# Designing a minibinder against UPF0125 protein GL2_20610

An arginine on a strand of UPF0125 protein GL2_20610, from Gammaproteobacteria, offers a binding partner both backbone hydrogen bonds and a long, positively charged side chain. Our 70-residue minibinder starts with its first strand paired there and its helix alongside. The structures are models, so every effect on binding is a prediction, not a measurement.

Target sequence: MTEDKMISVEVVYALPHEQRLMRLLVKQGTTAREALIRSGIPEEYPEVDPDSAKMGIFAQPFGSKGLPPAENYQLQPGDRVEVYRPLIADPKEARKQRAEKAKRLAEKKKDAEGP

Starting binder: HPEDEYEGYIAVFIYEDENGDVILKARIFMVEDDGVAYELAVKVSREEAEKIREIIDEFMEDLFEEIVAQ

Predicted structure:
Amino acid sequence: MTEDKMISVEVVYALPHEQRLMRLLVKQGTTAREALIRSGIPEEYPEVDPDSAKMGIFAQPFGSKGLPPAENYQLQPGDRVEVYRPLIADPKEARKQRAEKAKRLAEKKKDAEGP
Amino acid sequence: HPEDEYEGYIAVFIYEDENGDVILKARIFMVEDDGVAYELAVKVSREEAEKIREIIDEFMEDLFEEIVAQ
């Protein structure tokens, strides 16, 4: 006898000023990676690679701290899978921005000083 | 000598614990090892968490740039 149990899960992709939440009904045994693919998020947001996007649960990446990789994590009812947004920074550009900000603050201080 | 960009990931989400308390949790992870570069967790009302979520996201992004600029 085979039982096909469906479970309710969510996949969320957070942008700075909104979050894209998809509610899915999936078979028991569906993985977190499969849920991302079925969510349609990678089709709506091309920066989200369906095969490699960093994912997790409760702010913990899959494949770390005792969690299986997203390809092996079997979803539980009520799980909310998180798709993480990348941050990329160039140290040279970051130092330049820091220096530019400091220059503007120094100019404002100079202008505020009056004998 | 090769020049590398610093890469990380950001998670800023609202959570509810078993007591119904709301926590806004923010983390920055480094892509190389999934190590936590910075984290913030604040116990607030849901209304407060939703009001400040975007502000906290922006703060965490600025913090990532400051860490990289060292």
């Amino acid at each position: 006898m085979t039982e096909d149990k469906m479970i309710s899960v969510e996949v969320v992709y957070a942008l700075p000023h909104e979050q894209r939440l998809m509610r899915l009904l999936v078979k028991q045994g569906t993985t977190a990676r499969e849920a991302l693919i079925r969510s349609g998020i990678p089709e709506e947001y091309p920066e989200v690679d369906p095969d490699s996007a960093k994912m997790g649960i409760f702010a913990q990446p899959f494949g770390s701290k005792g969690l299986p990789p997203a390809e092996n994590y079997q979803l539980q009812p009520g799980d909310r899978v998180e798709v993480y947004r990348p941050l990329i920074a160039d140290p040279k550009e970051a130092r330049k921005q820091r220096a530019e900000k400091a220059k503007r603050l120094a100019e404002k201080k100079k202008d505020a000083e009056g004998p | 000598h090769p020049e590398d960009e610093y890469e990380g990931y950001i998670a800023v989400f609202i959570y509810e614990d078993e007591n119904g308390d709301v926590i806004l949790k923010a983390r920055i992870f480094m892509v190389e090892d999934d190590g936590v570069a910075y984290e913030l967790a604040v116990k607030v009302s849901r209304e407060e968490a939703e009001k400040i979520r975007e502000i906290i996201d922006e703060f965490m992004e600025d913090l990532f740039e400051e860490i990289v600029a060292q």

Each mutant is compared with the reference, the best design so far. Replacements are always in the binder, and target residues are marked as such.

## Tyrosine in place of Glu3, methionine for Tyr6, leucine for Glu54

Glu3 has no steady partner. In the same loop, Tyr6 bonds backbone to backbone with target Ala89 and rests on target Pro91. On the helix, Glu54 touches target Pro16 and His17.

The mutant is predicted to be neutral, so the reference stays. Met6 keeps both contacts, Leu54 keeps target His17, and Tyr3 finds no partner. Position 6 apparently needs no aromatic ring.

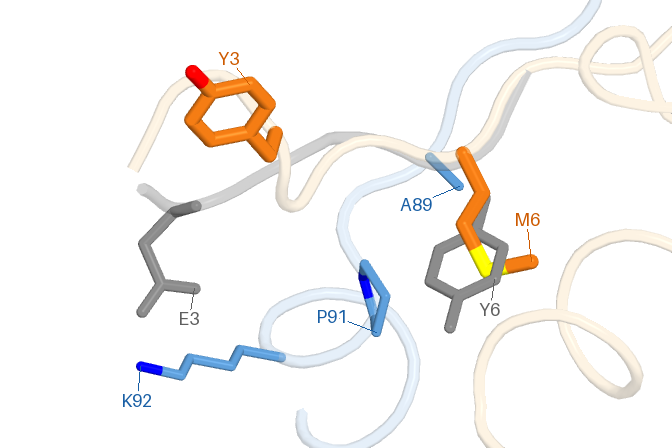
Met6 and Tyr3 near target Ala89, Pro91 and Lys92, with old side chains gray, new ones orange and target residues blue. Dashes in these pictures mark polar contacts in a single prediction; some don't hold up in repeat predictions, and the text doesn't count them.

## Methionine in place of Tyr6, tryptophan for Ile10, asparagine for Arg53

Tyr6 lies on target Pro91, and the helix's Arg53 on target Gln19. Ile10, in the first strand, pairs with the backbone of target Arg85 and packs against that residue and target Leu87.

This mutant comes out far behind in the prediction, with no reliable pose. Since Met6 was tolerated earlier, suspicion falls on the bulky tryptophan or the shortened residue 53.

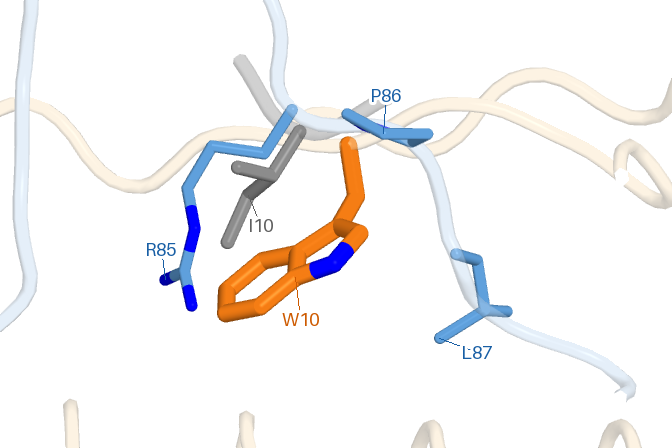
Tryptophan in place of Ile10, beside target Arg85, Pro86 and Leu87.

## Alanine in place of Glu3, lysine for Arg53, aspartate for Glu61

Glu3 is free and Arg53 touches target Gln19. Glu61, on the helix, forms a salt bridge with target Arg85 and leans on target Leu87.

These replacements are predicted to be tolerated, without displacing the reference. Asp61 keeps its bridge, although binder Asp57 loses its own, and Lys53 only grazes target Gln19. Preserving both charges may soften the change.

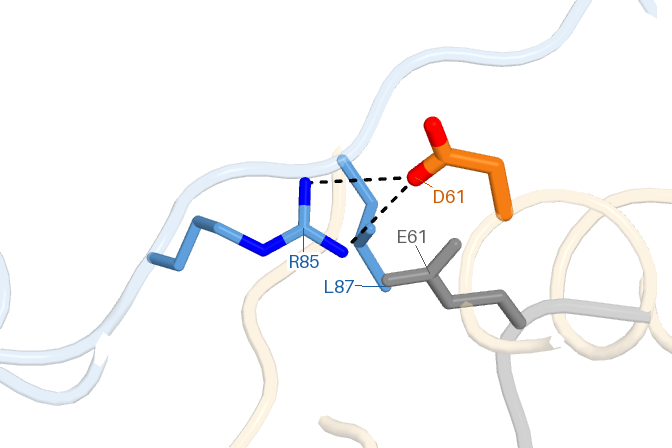
Aspartate in place of Glu61 near target Arg85 and Leu87, with the old binder laid onto the new pose.

## Glutamate in place of Asp34, lysine for Glu65, glycine for Val68

Asp34, in the third strand, bridges to target Lys54 and touches target Pro61. Near the helix's end, Glu65 brushes target Ala94, while Val68 sits against target Ala89 and Pro91.

The prediction is severely deleterious, and no dependable complex emerges. Glycine removes a hydrophobic side chain and could loosen the helix, though the other replacements may contribute.

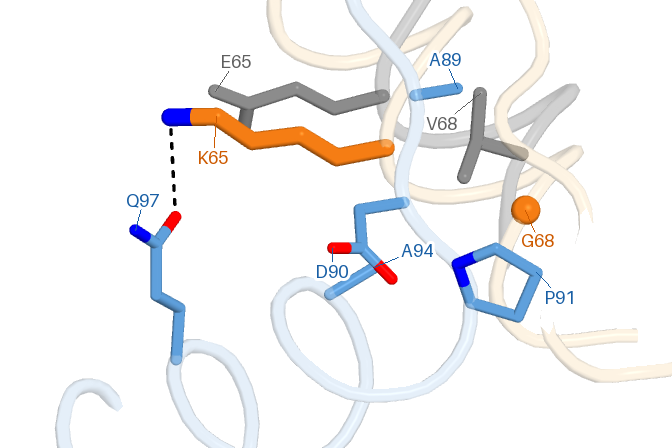
Gly68 and Lys65 near target Ala89, Pro91 and Ala94.

## Histidine in place of Asp4, glycine for Tyr6, tyrosine for Phe29

Asp4 skims target Pro91, while Tyr6 packs on it and bonds to target Ala89. Phe29, in the second strand, rests on target Pro61.

The modelled interaction gets stronger, and this mutant becomes the reference. Gly6 keeps the backbone bond, His4 has no steady partner, and Tyr29 meets target Lys54, which loses its bridge to binder Asp34. Binder Glu5 moves onto target Pro91, Glu7 onto target Ile88 and Tyr9 onto target Arg85. Glycine may let the loop settle differently, but no replacement can be credited alone.

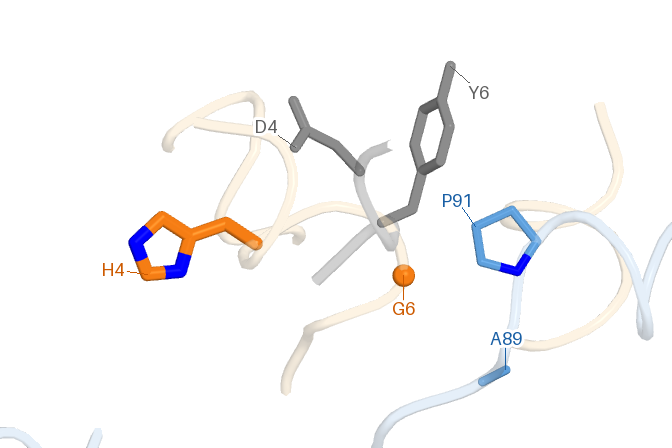
Gly6 and His4 near target Ala89 and Pro91.

## Isoleucine in place of Tyr9, leucine for Lys25, glutamate for Tyr29

Tyr9, in the first strand, spreads across target Lys54, Tyr84, Arg85 and Pro86. In the second, Lys25 touches target Ala59 and Tyr29 touches target Lys54.

The set is predicted to be highly damaging, leaving the pose uncertain. Losing two rings probably strips away much of the flat packing surface around target Lys54.

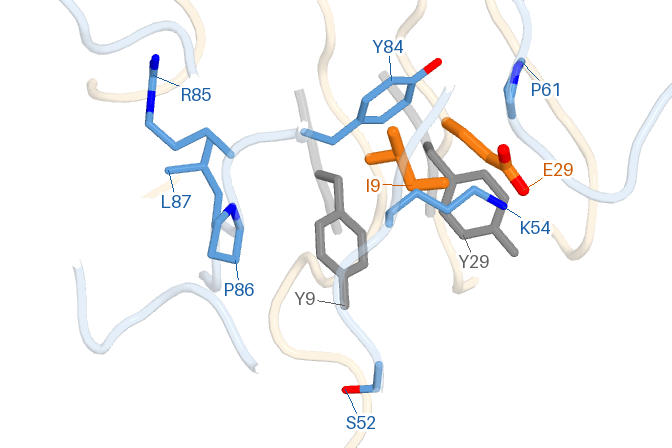
Ile9 and Glu29 near target Lys54, Tyr84 and Pro86, laid onto the reference pose.

## Proline in place of Gly8, asparagine for Arg27, proline for Glu61, leucine for Ala69

Gly8 pairs with the backbone of target Leu87. Arg27, in the second strand, hydrogen-bonds to target Ala59 and Tyr84 and touches target Pro61. Glu61 bridges to target Arg85, and Ala69 nestles against target Ala94, Arg95 and Arg98.

Predicted binding falls sharply, with no trustworthy arrangement. Proline lacks an amide hydrogen, so it could disrupt both the strand pairing and the helix.

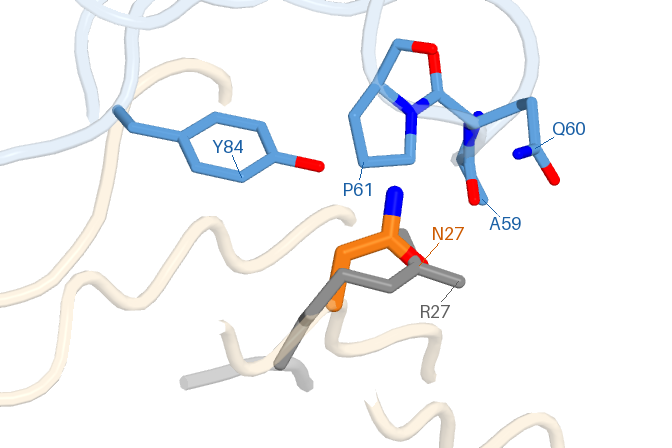
Asparagine in place of Arg27 near target Ala59, Pro61 and Tyr84, laid onto the reference pose.

## Tyrosine in place of Phe13, aspartate for Glu54, threonine for Val68, glycine for Ala69

Phe13, in the first strand, covers target Val12, Ala14 and Glu82, and Glu54 touches target His17. Val68 and Ala69 pack along the target from Ala89 to Arg98.

The mutant comes out behind in the prediction, and its pose shifts. Tyr13 and Asp54 gain hydrogen bonds to target Glu82 and His17, respectively. However, Thr68 hardly reaches target Ala89, Gly69 disengages, and binder Gly6 loses its backbone bond. The new bonds seemingly cannot repay the lost packing.

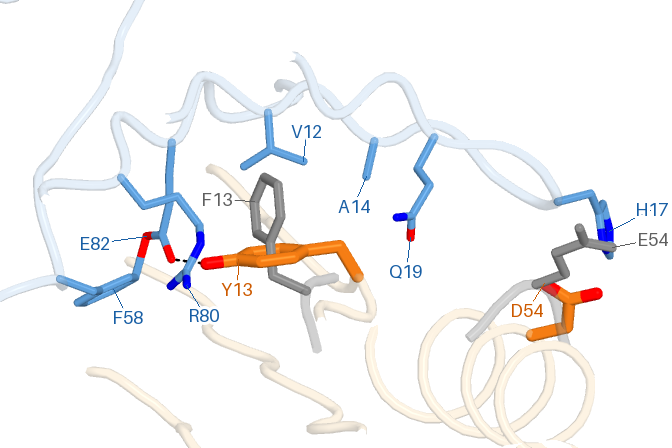
Tyr13 and Asp54 among target Val12, His17, Arg80 and Glu82.

## Tyrosine in place of Gly6, asparagine for Arg27, alanine for Arg53, glutamate for Asp57

Gly6 bonds to target Ala89, and Arg27 to target Ala59 and Tyr84. Arg53 now reaches the backbone of target Leu15 and Pro16, while Asp57 bridges to target Arg85.

The modelled interaction gets much weaker. Tyr6 regains target Pro91 and Glu57 keeps the bridge, but Asn27 holds only target Ala59 and Ala53 holds nothing. The long reach of the two arginines is probably missed.

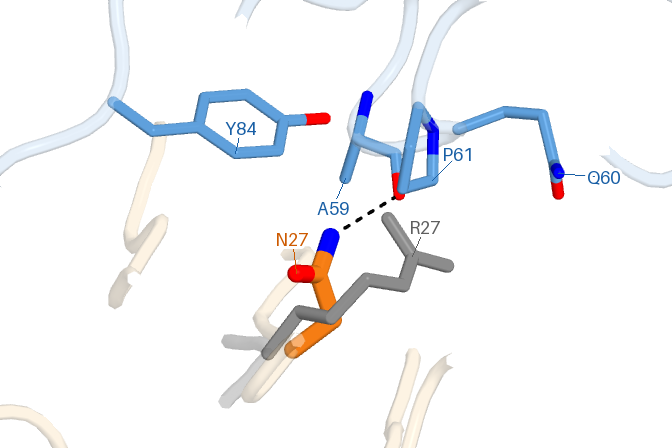
Asparagine in place of Arg27, beside target Ala59, Pro61 and Tyr84.

## Glutamine in place of Glu5, alanine for Ile10, glutamine for Glu54, lysine for Phe64

Glu5 touches target Pro91, and Glu54 target His17. Ile10 and the helix's Phe64 share target Leu87, with Phe64 also covering target Ile88.

A large loss is predicted, and the binder finds no convincing position. Alanine and lysine plausibly dismantle the hydrophobic cover over target Leu87.

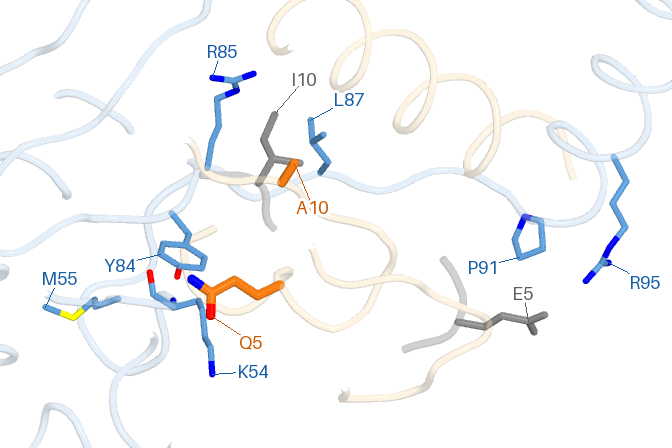
Ala10 and Gln5 near target Arg85, Leu87 and Pro91, laid onto the reference pose.

## Alanine in place of Glu7, histidine for Tyr9, serine for Ile14, proline for Asp57

Along the first strand, Glu7 touches target Ile88, Tyr9 spans target Lys54 and Tyr84 through Pro86, and Ile14's backbone bonds to target Arg80. Asp57 bridges to target Arg85.

These replacements are predicted to be strongly deleterious. Ala7 and Ser14 keep their contacts, but His9, Pro57 and binder Ile10 all lose side-chain contact with target Arg85. Proline, now against target Pro16, may also distort the helix.

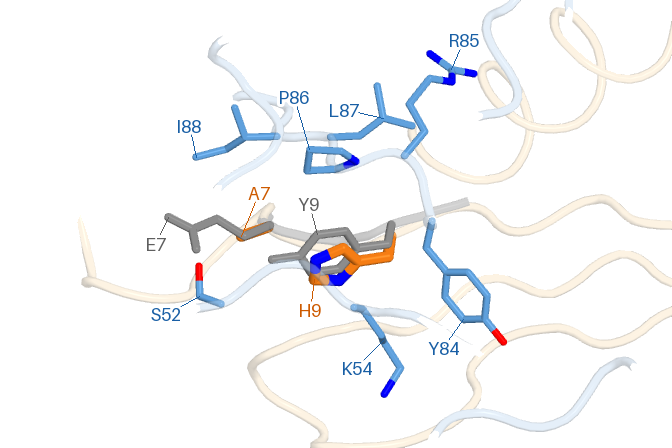
His9 and Ala7 beside target Lys54, Tyr84, Pro86 and Ile88.

## Asparagine in place of Ile14, leucine for Tyr15, alanine for Arg53, glutamine for Glu61

Ile14 bonds to target Arg80. Its neighbor Tyr15 packs on target Phe58 and hydrogen-bonds to target Ala59 and Glu82. Arg53 holds target Leu15 and Pro16, and Glu61 holds target Arg85.

In the prediction, the mutant trails by a wide margin. Asn14 bonds to target Gln19 instead, Leu15 and Gln61 make only glancing contacts, and Ala53 makes none. Removing a hydroxyl and two charges likely costs several polar anchors at once.

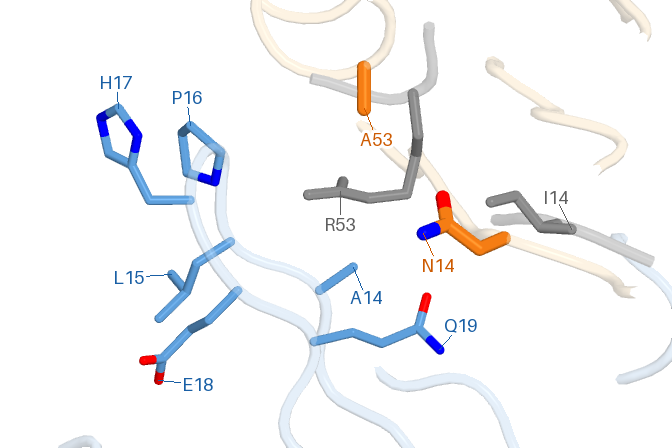
Ala53 and Asn14 near target Leu15, Pro16 and Gln19.

## Threonine in place of Phe13, lysine for Glu54, proline for Glu61, phenylalanine for Glu66

Phe13 covers target Val12 and Ala14, and Glu54 touches target His17. Glu61 and Glu66 bridge to target Arg85 and Arg98, respectively.

The predicted damage is heavy, with no well-defined pose. Three acids leave a helix that faces target arginines, and both the proline and the lost ring could add to the cost.

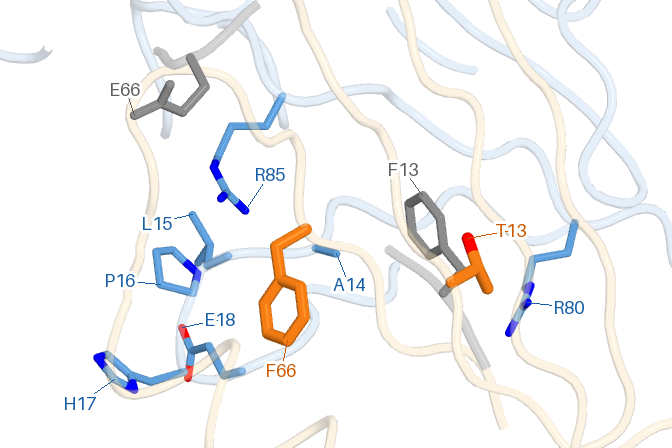
Thr13 and Phe66, laid onto the reference pose, with target Ala14, His17, Arg80 and Arg85.

## Tyrosine in place of Gly6, glutamate for Ala41, valine for Glu66, leucine for Ala69

Gly6 bonds to target Ala89, while Ala41, in the third strand, has no steady partner. Glu66 bridges to target Arg98, and Ala69 fits against the same target helix.

This mutant lands far behind in the prediction and lacks a credible pose. Valine cannot form the bridge, and leucine may crowd the space that alanine fills.

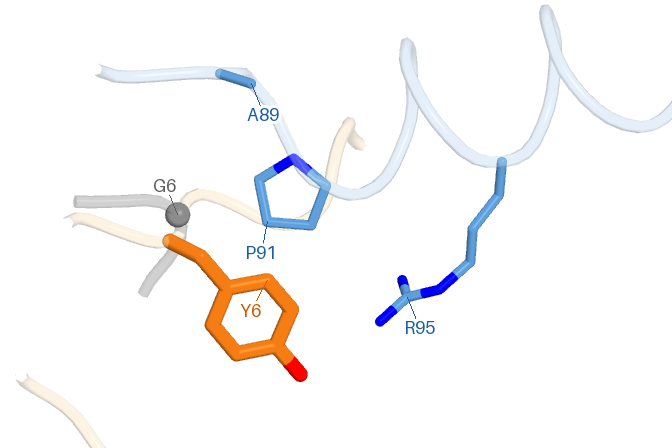
Tyrosine in place of Gly6 near target Ala89, Pro91 and Arg95, laid onto the reference pose.

## Lysine in place of Tyr9, lysine for Glu50, tyrosine for Glu54, glycine for Ala69

Tyr9 lies against target Lys54 and Arg85, among others. On the helix, Glu50 hydrogen-bonds to target Gln19, Glu54 touches target His17, and Ala69 meets target Ala94, Arg95 and Arg98.

Modelled binding weakens greatly, and the placement is unreliable. Lys9 would put a positive charge beside two others, while Gly69 gives up packing.

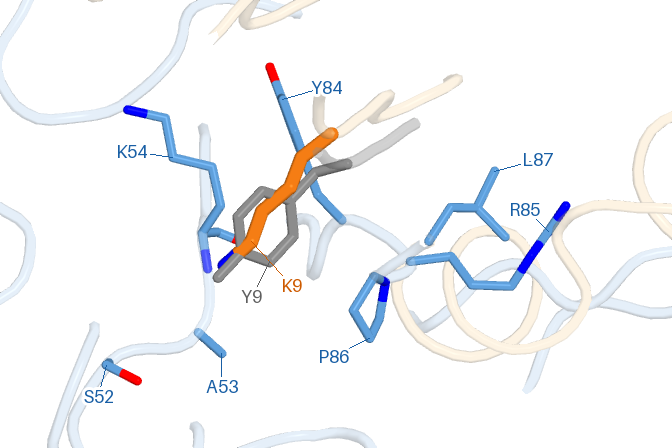
Lysine in place of Tyr9 near target Lys54, Tyr84 and Arg85, laid onto the reference pose.

## Valine in place of Ile10, tryptophan for Phe13, leucine for Phe64, asparagine for Gln70

Ile10 and Phe64 flank target Leu87, and Phe13 covers target Val12 and Ala14. The terminal Gln70 brushes target Arg95 and Arg98.

The combination is predicted to be very damaging, with no secure pose. Each replacement preserves chemical character, so size and shape may matter at the hydrophobic positions.

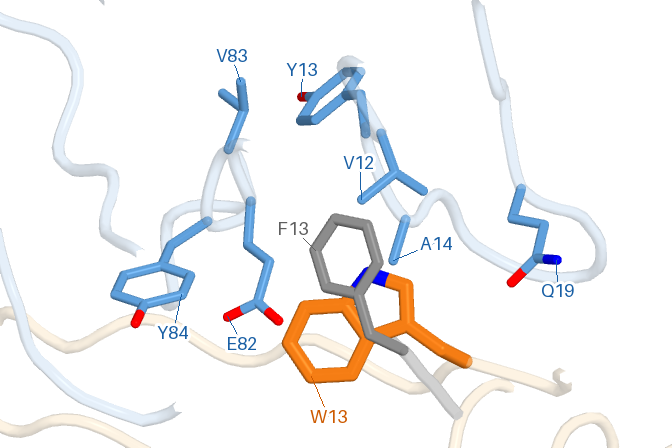
Tryptophan in place of Phe13, beside target Val12, Ala14, Glu82 and Tyr84.

## Isoleucine in place of Leu24, glutamate for Ala41, lysine for Glu47, serine for Asp57

Leu24 and Ala41, in the sheet, and Glu47, on the helix, make no steady target contact. Asp57 bridges to target Arg85.

The mutant is predicted to be advantageous and becomes the reference. Ser57 just skims target Pro16 and Arg85, and the other three remain out of contact. Binder Phe13 gains target Tyr84 and Tyr29 gains target Pro61, while Arg27 shifts its packing to target Ala59. These contacts do not clearly explain the gain, but the bridge from position 57 appears dispensable.

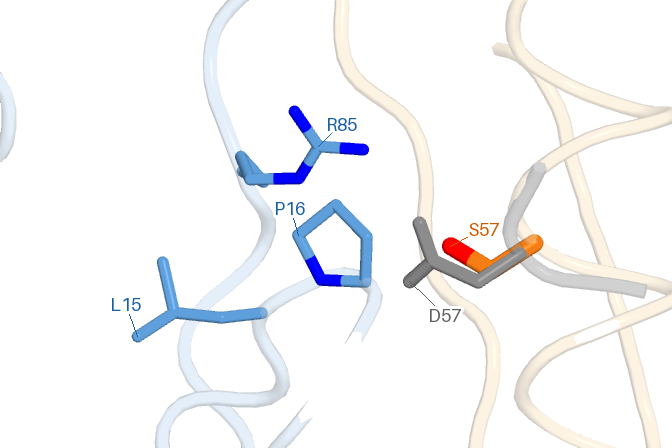
Serine in place of Asp57, near target Leu15, Pro16 and Arg85.

## Phenylalanine in place of Glu7, valine for Tyr15, leucine for Arg53, tryptophan for Phe64

Glu7 touches target Ile88, and Phe64 covers target Leu87 through Ala89. Tyr15 hydrogen-bonds to target Ala59 and Glu82, and Arg53 to target Leu15 and Pro16.

The prediction drops steeply, with no settled pose. Valine and leucine cannot supply those side-chain hydrogen bonds, and the larger rings may fit poorly.

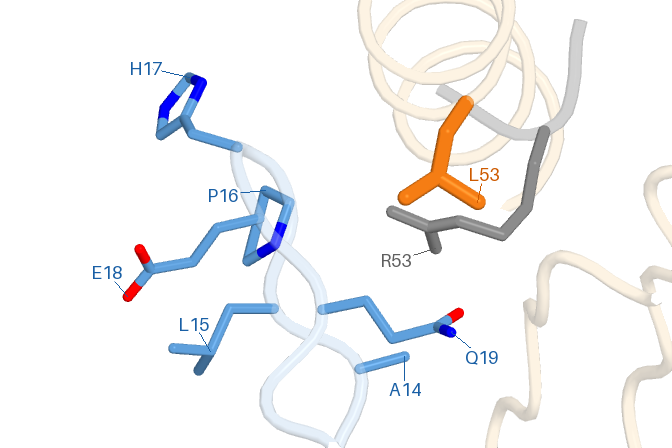
Leucine in place of Arg53, beside target Leu15, Pro16 and Gln19.

## The final design

The best design carries His4, Gly6 and Tyr29 together with Ile24, Glu41, Lys47 and Ser57. It comes out far ahead of the start in the prediction, with a confidently modelled interface.

Final binder: HPEHEGEGYIAVFIYEDENGDVIIKARIYMVEDDGVAYELEVKVSRKEAEKIREIISEFMEDLFEEIVAQ

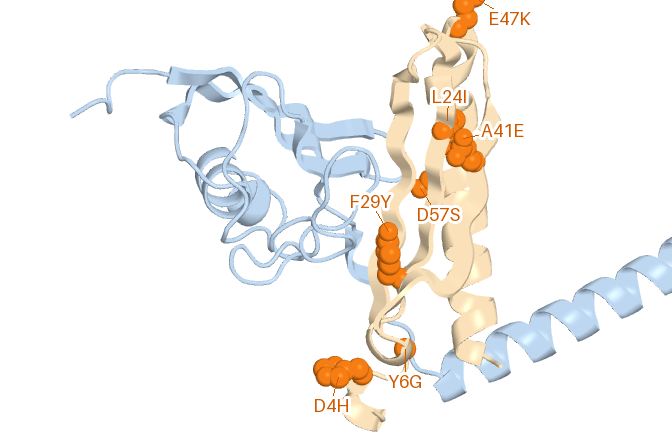
The final complex, with the target pale blue, the binder pale orange and side chains that differ from the start as orange spheres.

## What this target wants

Because replacements came in groups, individual preferences are inferences. The predictions favor backbone pairing from binder positions 6, 8 and 10 to target Ala89, Leu87 and Arg85. Around that pairing, they favor Tyr9's broad ring, Ile10 and Phe64 over target Leu87, and Phe13 over target Val12 and Ala14. Compact Val68 and Ala69 suit the start of the target's helix.

The favored polar anchors are Tyr15 toward target Ala59 and Glu82, Arg27 toward target Ala59 and Tyr84, a long basic residue at 53, and an acid at 61 facing target Arg85. Glycine at 6, tyrosine at 29 and serine at 57 fit the best model, and position 3 appears permissive.

The predictions argue against proline in the paired strand or helix, glycine at 68 or 69, resizing the central hydrophobic side chains, and trading polar anchors for residues that cannot make their bonds.